# A helical minibinder against an archaeal RNA-processing protein

The starting design is an 80-residue minibinder that lays two helices against an RNA-processing protein from a Candidatus Aenigmatarchaeota archaeon. All structures and binding effects described here are computed, and none comes from an experiment.

Target sequence: MIKRVAVPKDRLPIIIGKSGLVKKEIETKTQTQIEVDEDITIKGEGVGILEAENIVKAISRGFTPKQAMQLLEEDRTLYIIQLPKERKSLIRIRARLIGKNGQAKKNIERLTRSGIAVQGKTVSIIGTYENAGYAMGAIERLMRGDRHATVYKYLEDLNARDKID

Starting design: MSEKEKTKELIRLLKRQAHNLLAEAQEIQVMVRLARYANKDHSDDPELQKKIRKQEKRAAFLTTVAEILLAIAEILKKNQ

Modelled complex:
Amino acid sequence: MIKRVAVPKDRLPIIIGKSGLVKKEIETKTQTQIEVDEDITIKGEGVGILEAENIVKAISRGFTPKQAMQLLEEDRTLYIIQLPKERKSLIRIRARLIGKNGQAKKNIERLTRSGIAVQGKTVSIIGTYENAGYAMGAIERLMRGDRHATVYKYLEDLNARDKID
Amino acid sequence: MSEKEKTKELIRLLKRQAHNLLAEAQEIQVMVRLARYANKDHSDDPELQKKIRKQEKRAAFLTTVAEILLAIAEILKKNQ
Repeated sequence: MIKRVAVPKDRLPIIIGKSGLVKKEIETKTQTQIEVDEDITIKGEGVGILEAENIVKAISRGFTPKQAMQLLEEDRTLYIIQLPKERKSLIRIRARLIGKNGQAKKNIERLTRSGIAVQGKTVSIIGTYENAGYAMGAIERLMRGDRHATVYKYLEDLNARDKID
Repeated sequence: MSEKEKTKELIRLLKRQAHNLLAEAQEIQVMVRLARYANKDHSDDPELQKKIRKQEKRAAFLTTVAEILLAIAEILKKNQ
């Protein structure tokens, strides 16, 4: 079974890692073979290809190898959100997602216990299914133009609900 | 860009995202079926079953998110 993954050129060295150690770790843990050319080719059988593809996609979308390896955990998933292609909208939405000194991204990560990466025309989430859902909701609200304070209150209210029960 | 045009752009983005998620979920479901068939003699292997169930959960998650995105897009369309 073979899957190809398009990866930005500047992310390829991170997928390979020093002395090929990141690539080797992915291959070992997913029982796959990864070939690096202009794109990444993943060869393997069963669900291991899906695991390797998710790890490669996570690194390609701005996560570190350490963050991407969390996807091997039973309850962790990757969710990739496409941002607008139009240049002015893209710049505006990226700025809102990151915030001054990265504070918006950090607040969402803390409030959802999730990792968030903004890379190119995507914002991506690594977290549990429930927490990734909360992060997705927060990001969608920011993209619609909701105020940051309103989004943080939304997340805080969800966290309070979970603690009561 | 006007408020109406921003809303139309968001509707198109949500629909495109939803369709991409459904396509990914379908691919995962196909791969899970192939994995179960190829390993039917190992159906009680707990490690293999964990990996398959994880992929099934992911496909269900992506499908649910896609349905939510389409519902939001429909609400935004009706409010124009």

On binder helix 1, E9 and L13 sit against the target loop around P84, while Q17 and L21 meet the target strand carrying Y79 and I80. Further along, binder E27 pairs with target K3. On helix 2, K54 reaches the backbone of target L71 to E73, and binder R58, F61 and V65 cover target T77, Y79, Y129 and M136.

Each variant is made from, and compared with, the parent sequence, meaning the best design so far.

## The target loops and the rim of the interface

The R16S and A35L variant is thought to leave this binder less able to bind the target. Serine removes a positive charge from beside target K85 but makes no steady contact of its own. Leucine packs against target G46 and V47, which alanine only grazes. Both changes look reasonable, so the contacts do not explain the loss, and neither can be singled out. The starting design remains the parent sequence.

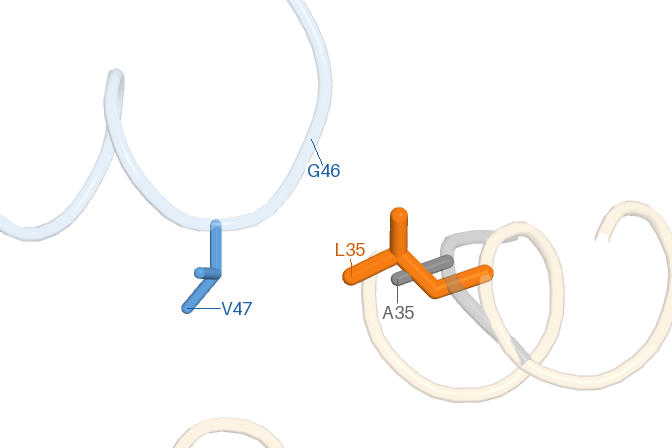
A35L beside target G46 and V47, with the old side chain in gray, the new one in orange and target residues in blue. Each close-up shows one of several predicted models, with close polar atoms joined by dashes; the text follows the consensus of the predictions, so the two can differ.

For the K54R and K57F variant, the predicted strength of binding persists at about the same level. Binder K54 donates hydrogen bonds to the backbone of target L71, L72 and E73. Arginine bonds to the backbone of target L71, E73, E74 and R76 and adds a salt bridge to target E51. Binder F57 rests on target Y129, as the lysine does. Nearby, binder R58 trades its bonds to target T77 and L78 for one to N54, which may offset any gain. Neither change is kept.

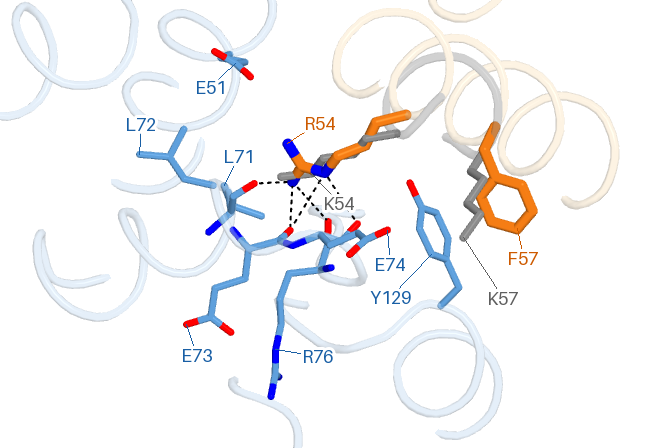
K54R and K57F with target E51, L71 to E74, R76 and Y129.

There is reason to expect that E9F makes binding to the target weaker. Phenylalanine still lies against target P84, but it cannot accept the hydrogen bond that glutamate takes from target S89. Binder L10 also loses its packing against target R144. This edge of the site seems to reward a polar group over extra hydrophobic bulk, and E9 stays.

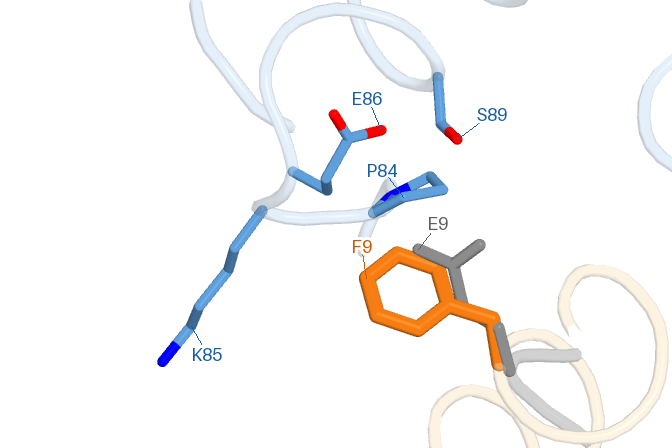
E9F next to target P84, K85, E86 and S89.

With K54F applied, binding to the target is presumably reduced. The ring keeps contact with target E74 but has no donor for the backbone carbonyls of target L71, L72 and E73. Binder R58 again loses its bonds to target T77 and L78. Because the arginine variant tolerates that same loss, the missing donor at binder position 54 is the likelier cause. The change is dropped.

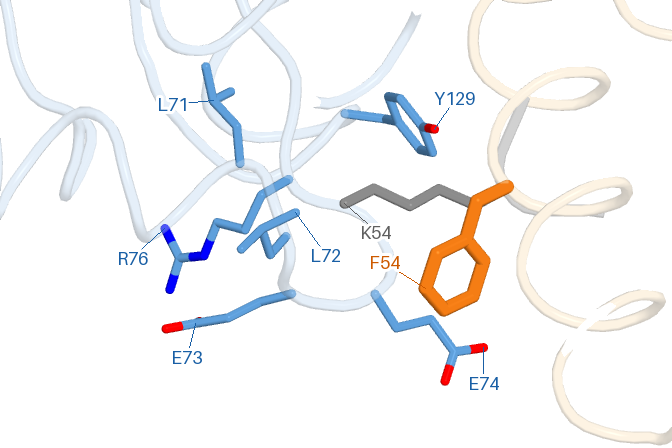
K54F among target L71 to E74, R76 and Y129.

## The patch around target K3 and V47, and its neighbors

The E27H and I52V variant is thought to leave this binder much less able to bind the target. Binder E27 forms a salt bridge with target K3 while lying near the like-charged target E53. Histidine packs against target K3 and L50 and hydrogen-bonds to E53, but gives up the salt bridge. Binder position 52 only brushes target V47 with either side chain, which makes the lost charge pair the main suspect, though this variant cannot separate the changes. Both are discarded.

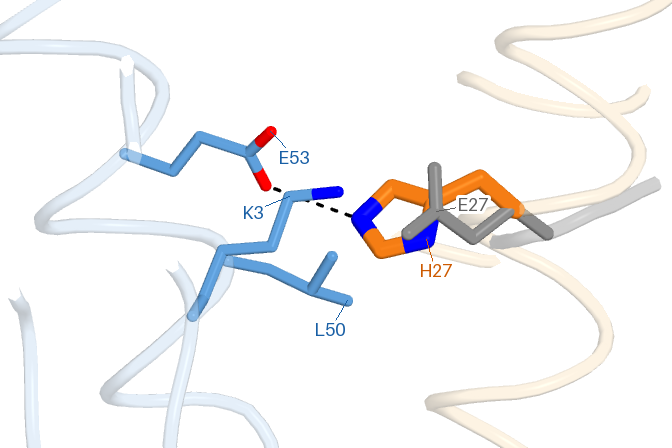
E27H with target K3, L50 and E53.

For the A35M and K51F variant, the computed strength of binding holds roughly steady. The binder adopts a different pose, in which neither new side chain has a lasting target contact. Binder K51's packing on target V47 is gone, as is A35's light touch on target G46 and V47. Since the whole pose differs, the result says little about either position, and the parent sequence is unchanged.

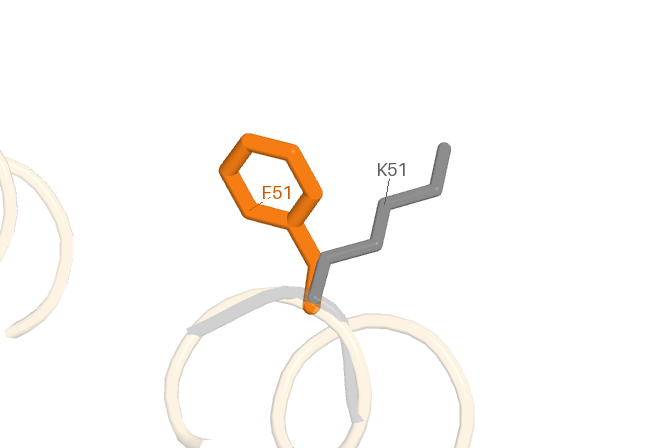
K51F, with the old binder laid onto the new pose and no target residue near enough to be drawn.

E24D and F61M together can be expected to make binding weaker. The shorter aspartate loses a marginal contact with target N54. Methionine keeps the packing on target Y129 but not the phenylalanine's contact with target T77. Binder L21 also leaves target Y79, and binder R58 loses its bonds to target T77 and L78, although other contacts form elsewhere. A flat ring may fill position 61 better than a flexible chain, but the changes are not tested apart. Neither is kept.

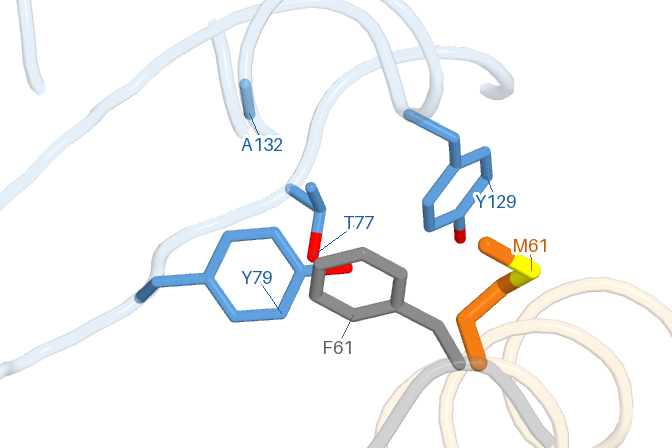
F61M with target T77, Y79, Y129 and A132.

With E27L applied, binding is presumably reduced by a large margin. Leucine hardly reaches target K3, and the salt bridge disappears with no contact changes elsewhere. This single change suggests that pairing with K3 is worth much more than relieving the repulsion from target E53, a reading that also fits the histidine variant. The binder keeps E27.

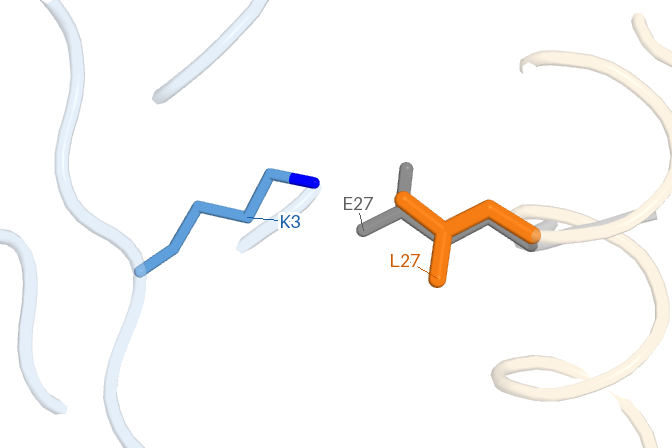
E27L beside target K3.

## The Y79 strand and the surrounding helices

The L13Y and Q17L variant is predicted to leave the binder far less able to bind. Tyrosine retains the packing on target L83 and P84, extends it to Q82 and M143, and bonds to the Q82 backbone. Binder L17 lies against target I81 but cannot replace glutamine's hydrogen bond to the backbone of target I80. Binder E9 also loses its bond to target S89. The added packing apparently does not make up for the lost polar contacts, although either change could be responsible. Both are dropped.

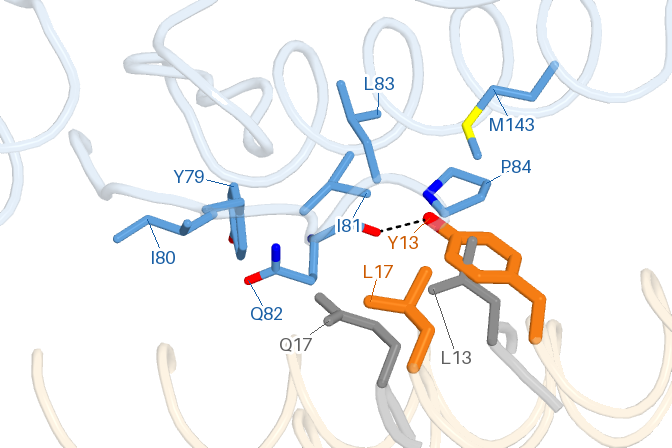
L13Y and Q17L along target Y79 to P84, with M143.

For the F61W variant, the predicted strength of binding grows. Tryptophan keeps the contacts with target T77 and Y129 and also reaches Y79 and A132, while binder K54 gains a salt bridge to target E51. The larger ring probably fills the space between the target's strand and helix more completely. F61W is carried forward in the new parent sequence.

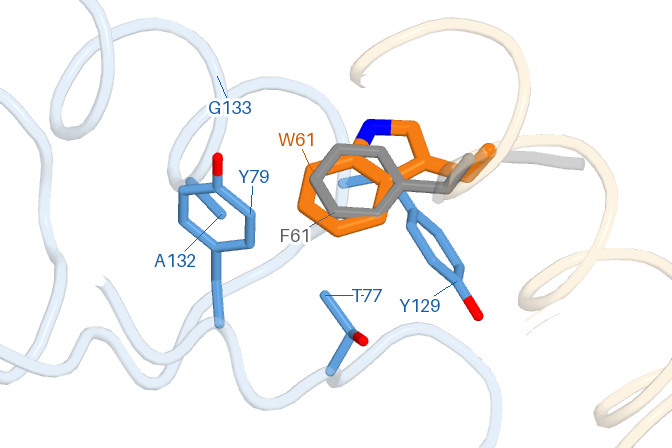
F61W with target T77, Y79, Y129, A132 and G133.

There is reason to expect that Q17M makes binding much weaker. In the parent sequence, Q17 hydrogen-bonds to target Y79 and the I80 backbone. Methionine is similar in size but only packs against target I81, and binder R58 loses its bonds to target T77 and L78. As with leucine at this position, a nonpolar side chain likely leaves the strand's polar groups without a partner. Q17 stays.

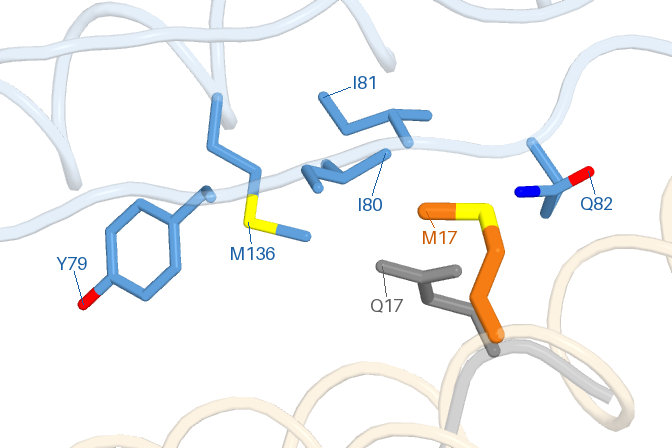
Q17M with target Y79 to Q82 and M136.

With V32T applied, binding is presumably maintained. Valine and threonine have similar shapes, and each only skims target V47, so the added hydroxyl probably matters little. Binder K54 loses its salt bridge to target E51 and its bond to the L72 backbone at no evident cost. The change is not adopted.

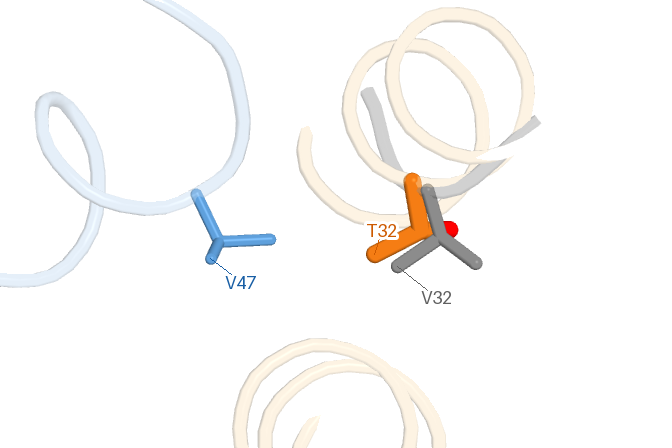
V32T near target V47.

The L69H variant is thought to leave this binder about as able to bind as before. Leucine makes only glancing contact with target Y79, whereas histidine hydrogen-bonds to target Y79 and E140 and lies against M136. The new bonds may merely repay the cost of stripping water from these polar groups. The parent sequence keeps L69.

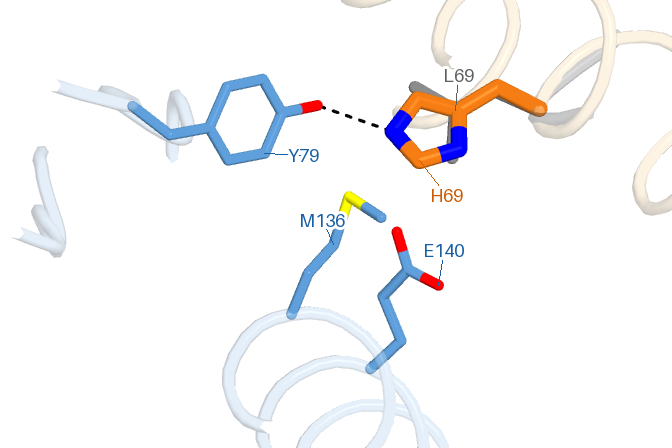
L69H with target Y79, M136 and E140.

For the E9T and W61G variant, the modelled strength of binding shrinks sharply. In the parent sequence, E9 touches target P84, bonds to S89 and forms a salt bridge with R92, and threonine keeps none of this. Glycine removes the ring that covers target T77, Y79, Y129 and A132, and it also tends to destabilize helices. Both changes plausibly contribute, in unknown shares, and neither is kept.

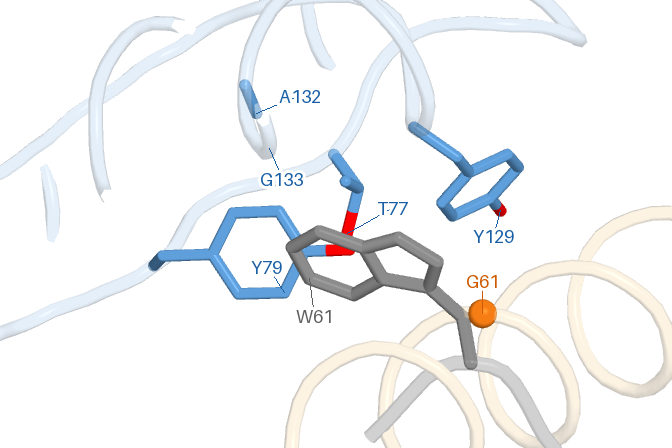
W61G with target T77, Y79, Y129, A132 and G133.

There is reason to expect that L21D and R58K together make binding stronger. Aspartate preserves the packing on target Y79 and adds a hydrogen bond to it, a natural pairing of carboxylate and tyrosine hydroxyl. Lysine gives up arginine's bond to target T77 but keeps the bond to the L78 backbone and the packing on Y129, and the residue gains a backbone hydrogen bond to Y129. Binder L62 also settles against target Y79. Closer engagement of these tyrosines may explain the gain, though neither change can be credited alone. Both are carried forward.

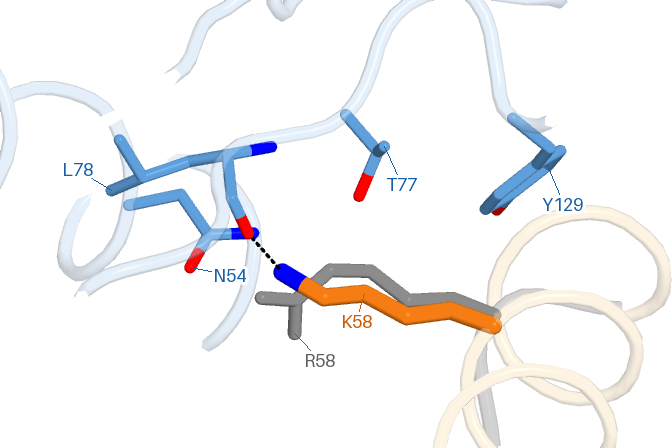
R58K with target N54, T77, L78 and Y129.

## The interface as a whole

The best design overall carries L21D, R58K and F61W. It is predicted to bind far better than the starting design, and its interface is modelled with confidence.

Final design: MSEKEKTKELIRLLKRQAHNDLAEAQEIQVMVRLARYANKDHSDDPELQKKIRKQEKKAAWLTTVAEILLAIAEILKKNQ

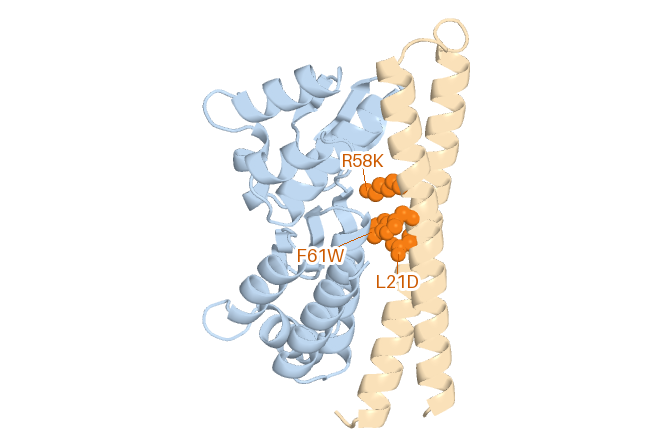
The whole final complex, with the target in pale blue, the binder in pale orange and the side chains that differ from the start as orange spheres.

The predictions favor a large aromatic side chain at binder position 61, best met here by tryptophan against target Y79, Y129 and A132. They also favor specific polar partners on the binder: glutamine at 17 for the target strand, glutamate at 27 for target K3, glutamate at 9 for target S89 and R92, and a donor such as lysine or arginine at 54 for the target backbone around L71 to E73. Aspartate at 21 and lysine at 58 are favored as a pair.

The changes tried at binder positions 32 and 69 make little predicted difference. The predictions argue against removing the ring at position 61 and against replacing a polar anchor at 9, 17, 27 or 54 with a hydrophobic side chain, even one that still touches the target.